The target was a DUF2493 domain-containing protein from Acidihalobacter.

Target sequence: MKRVLVAGGTSDNAHSRVYHALYSVHERWSIGCVMHGGSSETDSLAQAWADQQGIPTEIYAAEWRRLGFAAGPARHGRIFDEGRPDLLVAFPGGRGTPDLVARARASGVPILDLRAARVG

Starting nanobody, numbered sequentially like the target: EVQLQASGGGLVQPGGSLRLSCAASGITVSSSTMSWYRQAPGKQREVVATIYIKGSTYYQDSVEGRFTISRDMAKNTVYLQMNSLKPEDTAVYFCNALSTGGTFREYWGQGTQVTVSS

The predicted pose of the binder on its target:
Amino acid sequence: MKRVLVAGGTSDNAHSRVYHALYSVHERWSIGCVMHGGSSETDSLAQAWADQQGIPTEIYAAEWRRLGFAAGPARHGRIFDEGRPDLLVAFPGGRGTPDLVARARASGVPILDLRAARVG
Amino acid sequence: EVQLQASGGGLVQPGGSLRLSCAASGITVSSSTMSWYRQAPGKQREVVATIYIKGSTYYQDSVEGRFTISRDMAKNTVYLQMNSLKPEDTAVYFCNALSTGGTFREYWGQGTQVTVSS
Repeated sequence: MKRVLVAGGTSDNAHSRVYHALYSVHERWSIGCVMHGGSSETDSLAQAWADQQGIPTEIYAAEWRRLGFAAGPARHGRIFDEGRPDLLVAFPGGRGTPDLVARARASGVPILDLRAARVG
Repeated sequence: EVQLQASGGGLVQPGGSLRLSCAASGITVSSSTMSWYRQAPGKQREVVATIYIKGSTYYQDSVEGRFTISRDMAKNTVYLQMNSLKPEDTAVYFCNALSTGGTFREYWGQGTQVTVSS
């Protein structure tokens, strides 16, 4: 059972992209927990997918009232220190997504990077 | 190195049929989620059909019942059979792979043009 972190913002076709990616990962790895920030369209879609699969979620909300400008970085620290994801799936958008990708790389966490569509 | 070579596009009359092929190298189609996407002029790229590693399929509502995605494991190739074609199916069609057989990676092929002319 694997812990999968989902990151991203608002994008067209987000529903199909999030659902197809998570279904594909789940077939291969059997997801036991979906982690997300609870604030973006991508997060809402990951939550909905997890609910449909009966998979638990962990939500890492930014503490804007307590931390202000530092809330995003503090949340990202908690995600990796406390959440310990096995995979990051990155979707287009979201101001914090590049930082999460950088942290996943620094921590040796594999990344499925779906932020850029390439036409070959 | 991964390559996805899409072919089989062309000009066809409404109601006609085409079969698209996507020959893969560097990955194995049986351990990848394979999809066809399309992009019409001035529109965003959209998923058309997907076949998952265990063989289940997904189709966009507008093509369900008319299009069929399939795999030939021996040829490492994915197909899109397109029947009852309509002018609104006119687009560039792209093969996509989401590999899970080692690292998780997404790959795109070059497009093949499908034109349904009334």

All structures and binding changes here were computed, not measured.

## Design 1

K54S, S56Q, Y58N and F104S changed CDR2 and CDR3. Lys54, Ser56 and Tyr58 had contacted target Glu27, Tyr23 and His20, respectively, and Phe104 had nestled against target Val25, Arg28, Trp29, Leu87 and Leu112. These mutations were predicted to strongly disfavor binding. No reliable pose emerged, and no single mutation could be blamed.

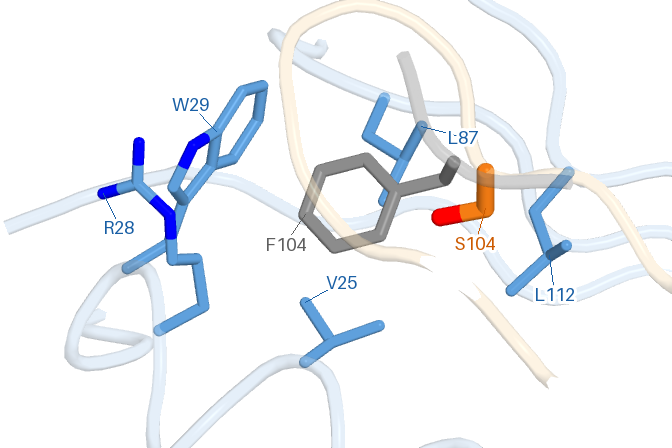
F104S overlaid on the parent pose near Val25, Trp29 and Leu112, with the old side chain gray, the new one orange and target residues blue. Here and below, any dashes link polar atoms that lie close in one sampled model; the text follows the consensus of the predictions, so the two can differ.

## Design 2

F104E alone put a carboxylate against that largely hydrophobic patch. For this variant, predicted binding deteriorated sharply. Glu104 kept only target Leu112, probably because the patch offered a charge little in return for shedding its water.

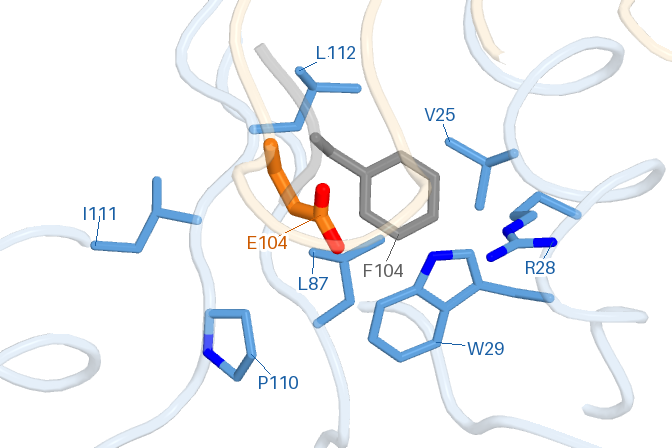
F104E with target Val25, Trp29, Leu87 and Leu112.

## Design 3

T100D replaced a CDR3 threonine that lay against target Arg28 and hydrogen-bonded to it through the backbone. The swap gave a weaker predicted binder. Asp100 formed a salt bridge with Arg28, but binder Leu98 lost target Ala21 and binder Phe104 lost target Leu87. The ion pair apparently did not repay the lost packing.

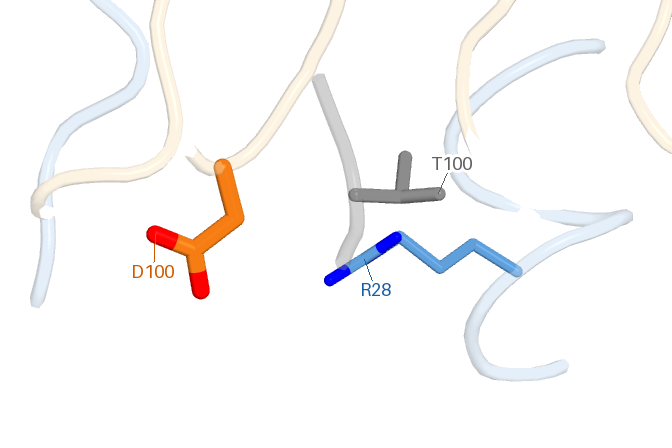
T100D with target Arg28, the old binder overlaid on the new pose.

## Design 4

Y52D, S56Q, L98Q and F104Y made four contact positions more polar. Tyr52 had engaged target His20 and Tyr23, Ser56 target Tyr23, Leu98 target Ala21, Ser24 and Leu112, and Phe104 the hydrophobic patch. Against the parent sequence, the variant was predicted to bind far more weakly. Its placement was uncertain, perhaps because so much nonpolar contact surface changed at once.

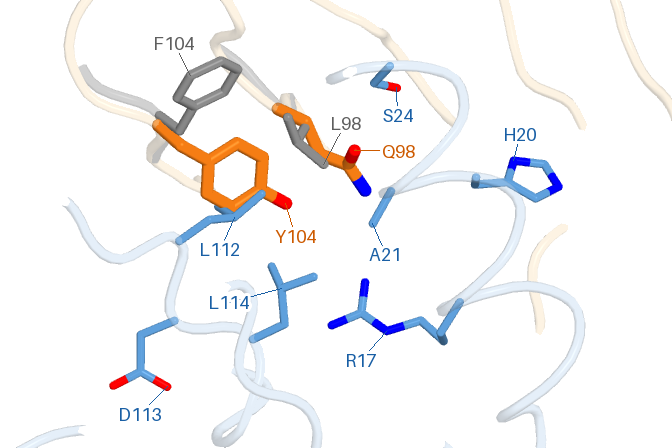
F104Y and L98Q overlaid on the parent pose near target Ala21, Ser24 and Leu112.

## Design 5

T50H, K54R and Y58T altered CDR2, where Thr50 had grazed target His20, Lys54 had held target Glu27 and Tyr58 had leaned on His20. E106Y replaced a CDR3 glutamate that paired with target Arg17 and touched target Leu114. In the model, the set strongly disfavored binding and left no dependable pose. Losing the salt bridge was one possible cause among several.

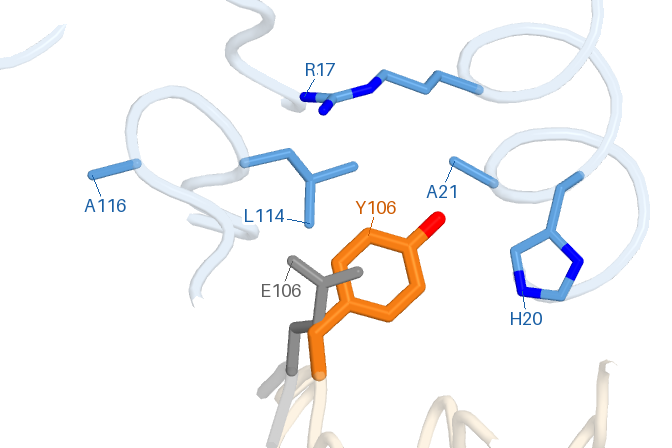
E106Y with target Arg17 and Leu114.

## Design 6

K54R, S56A, Y58W and T100P changed the residues facing target Glu27, Tyr23, His20 and Arg28, respectively. Predicted binding fell steeply, and the complex could not be modelled with confidence. Alanine lacks serine's hydroxyl and proline restricts the backbone, so either might have disrupted a hydrogen bond, but neither was tested alone.

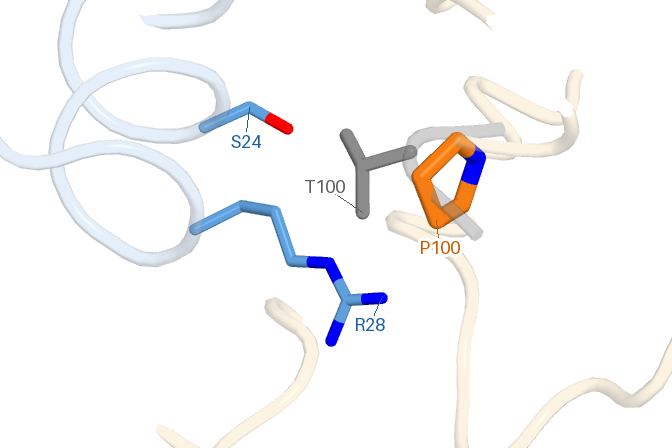
T100P with target Ser24 and Arg28.

## Design 7

E106D shortened the side chain that paired with target Arg17 by one methylene. The nanobody ended up a much weaker binder in the prediction, with no settled pose. Since the charge was unchanged, glutamate's reach probably mattered.

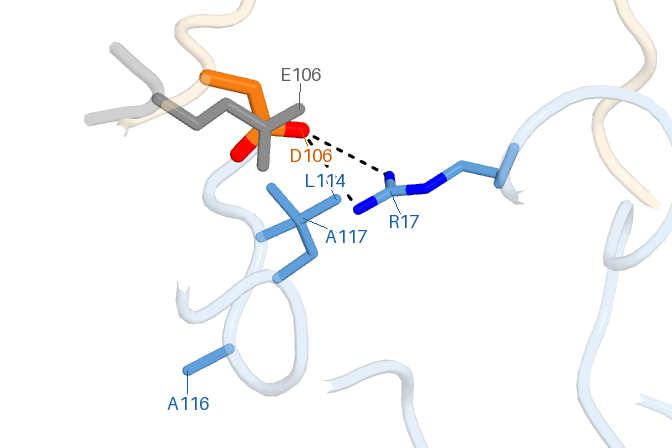
E106D with target Arg17 and Leu114.

## Design 8

T28S, S99N, F104L and R105G came together. Binder Thr28 and Ser99 had made no steady contact, Phe104 had covered the hydrophobic patch, and Arg105 had brushed target Leu112. Variant and parent sequence were predicted to bind about equally, so the parent was kept. Leu104 touched only target Leu112. Binder Tyr37 lost target Arg17 and Tyr52 lost its hydrogen bond to target His20, which Thr33 now touched. A smaller residue at 104 seemed tolerable here, perhaps because it stayed nonpolar.

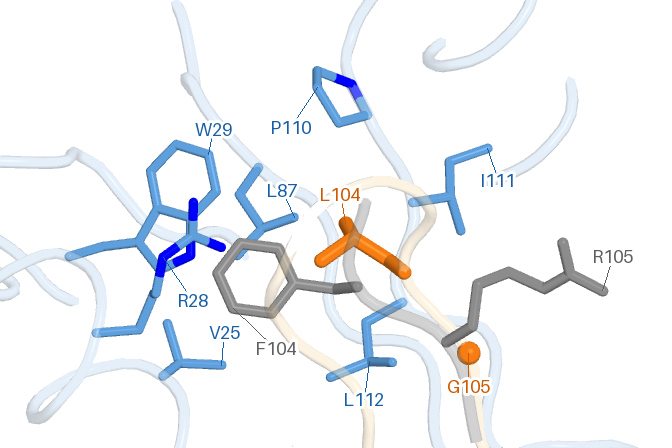
F104L and R105G with target Trp29, Leu87 and Leu112.

## Design 9

L98W enlarged the CDR3 residue lying against target Ala21, Ser24 and Leu112. This mutation was computed to strongly disfavor binding. No credible pose was found, suggesting too little room for an indole beside the target helix.

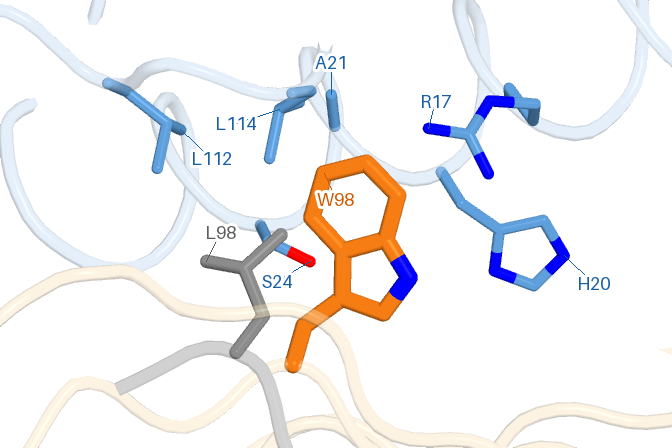
L98W with target Ala21, Ser24 and Leu112.

## Design 10

T33V, I53L, S56I and F104L placed aliphatic residues in all three CDRs. Thr33 and Ser56 had hydrogen-bonded to target Ser24 and Tyr23, the Ile53 backbone had bonded to target Glu27, and Phe104 had covered the patch. For this variant, modelled binding deteriorated greatly. Without a trustworthy pose, the contacts gave no explanation.

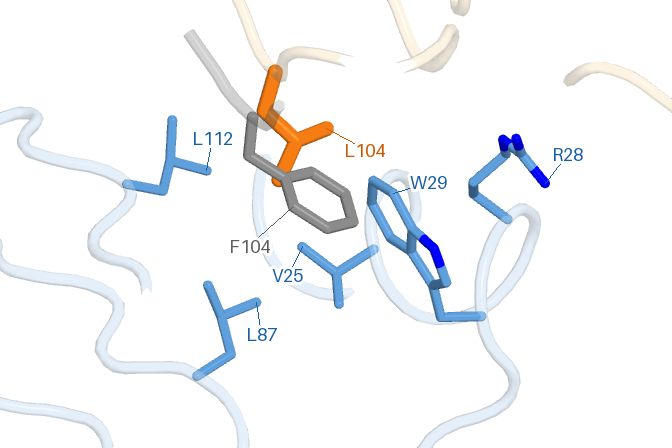
F104L with target Val25, Trp29, Leu87 and Leu112.

## Design 11

I53L, T100L, F104L and R105G were combined. Ile53 and Thr100 had made backbone hydrogen bonds with target Glu27 and Arg28, Phe104 had occupied the patch, and Arg105 had skimmed target Leu112. The swaps yielded a stronger predicted binder, which became the parent sequence.

Both backbone bonds survived, and Leu53 added contact with target Arg28. Leu100 spread across target Ser24, Val25, Arg28, Trp29 and Leu112, while Leu104 rested on Trp29. Binder Tyr37 lost target Arg17. Leu100 appeared to take over much of the phenylalanine's role, although its contribution was not isolated.

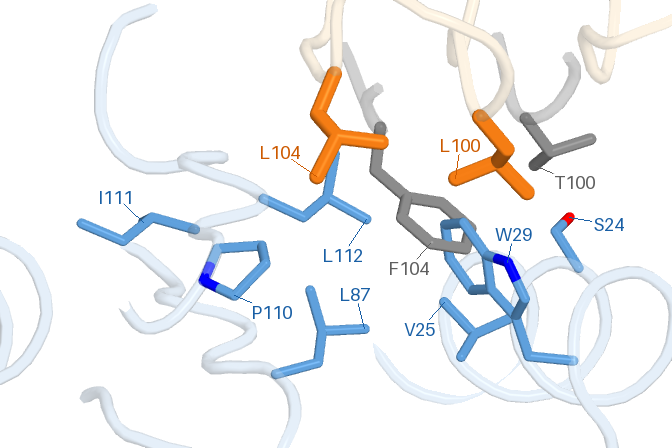
F104L and T100L with target Ser24, Val25, Trp29 and Leu112.

## Design 12

Y52M and S56D changed a tyrosine lying on target His20 and Tyr23 and a serine now barely reaching the target. L100F and L104D replaced both leucines on target Trp29. Relative to the new parent sequence, the variant was predicted to bind much more weakly, and its pose was unresolved. A carboxylate at 104 may again have been costly, as in design 2.

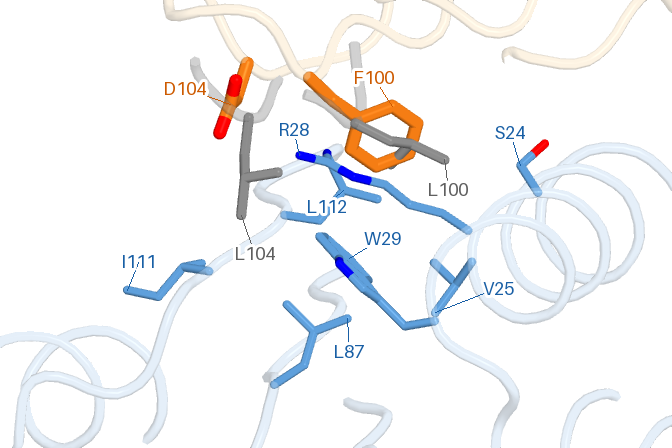
L100F and L104D with target Val25, Arg28, Trp29 and Leu112.

## Design 13

T33V exchanged a hydroxyl for a methyl in CDR1, where Thr33 had touched target His20 and hydrogen-bonded to target Ser24. The mutation was predicted to favor binding and was carried forward.

Val33 only grazed those residues. Binder Leu53 gained packing against target Glu27 and Leu104 against target Leu112, while Leu98 lost target Ala21 and Glu106 lost target Leu114. The interface may have settled differently, but these trades did not clearly explain the gain.

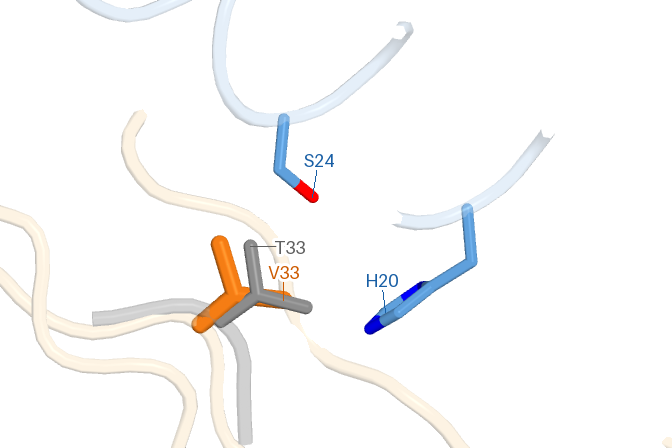
T33V with target His20 and Ser24.

## Design 14

Y107E replaced a CDR3 tyrosine that lay against target Arg118. For this variant, predicted binding deteriorated. Glu107 made no steady contact, although binder Leu104 picked up target Pro110 and Glu106 regained target Leu114. The exposed arginine seemed better served by an aromatic ring than by an opposite charge.

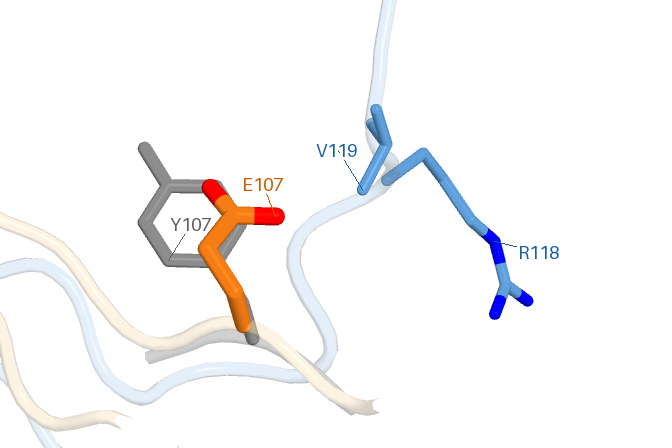
Y107E with target Arg118 and Val119.

## Design 15

L104F restored the original phenylalanine where leucine had touched target Trp29, Ile111 and Leu112. The swap left a far weaker predicted binder. Phe104 kept those partners and added target Leu87, so the contacts did not explain the drop. With binder Leu100 now on the same patch, the ring may have caused crowding.

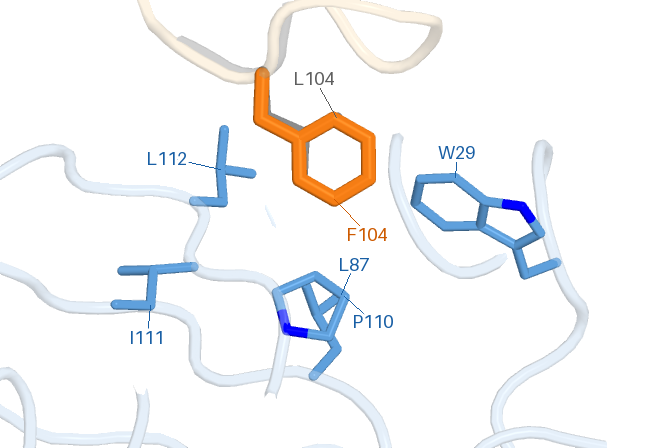
L104F with target Trp29, Leu87, Ile111 and Leu112.

## Design 16

G105W put a bulky side chain on a CDR3 position that had scarcely touched target Leu112. Compared with the parent sequence, the variant was predicted to bind far more weakly. Trp105 still only brushed Leu112, and binder Gln44, Arg45 and Glu106 gained contacts with target Asp12, Asn13 and Leu114, respectively. The contacts left the loss unexplained, though the loop may have benefited from glycine's flexibility.

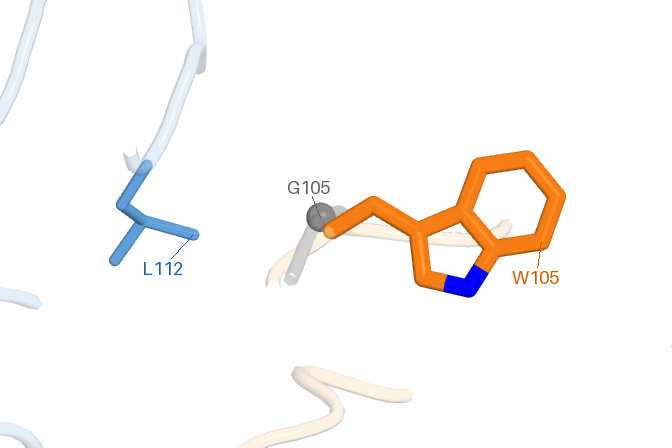
G105W with target Leu112.

## What the predictions favored

Design 13 was the best overall. It carried T33V, I53L, T100L, F104L and R105G, and was predicted to bind far better than the starting nanobody, with a confidently modelled interface.

Final sequence: EVQLQASGGGLVQPGGSLRLSCAASGITVSSSVMSWYRQAPGKQREVVATIYLKGSTYYQDSVEGRFTISRDMAKNTVYLQMNSLKPEDTAVYFCNALSLGGTLGEYWGQGTQVTVSS

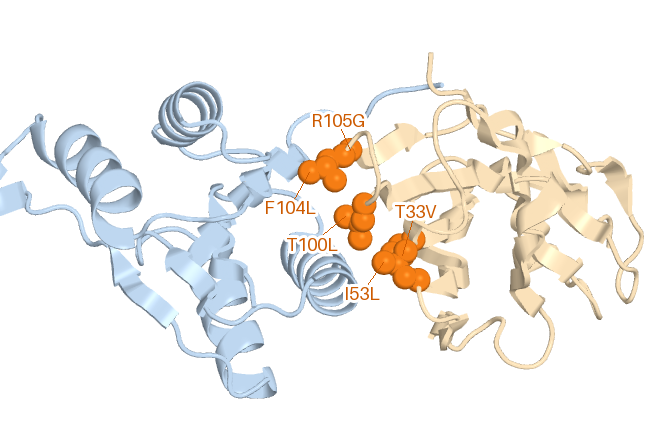
The final complex, with the target pale blue, the binder pale orange and side chains that differ from the start as orange spheres.

The predictions favored leucines at binder positions 98, 100 and 104, covering the target surface around Arg28, Trp29, Ile111 and Leu112. Along the target helix, the best design used Tyr52 against His20 and Tyr23, the backbones of Leu53 and Lys54 to bond with Glu27, and valine in place of threonine at 33. Binder Glu106 supplied the charge and reach for target Arg17. At the target's C-terminal tail, binder Tyr107 lay on Arg118, while framework Trp108 made backbone hydrogen bonds with Arg118 and Gly120.

The predictions disfavored acidic residues at 100, 104 and 107, even near target arginines, as well as a shorter acid at 106 and tryptophan at 98 or 105. Phenylalanine at 104 was also unfavorable in the leucine-rich final loop, despite touching more of the target.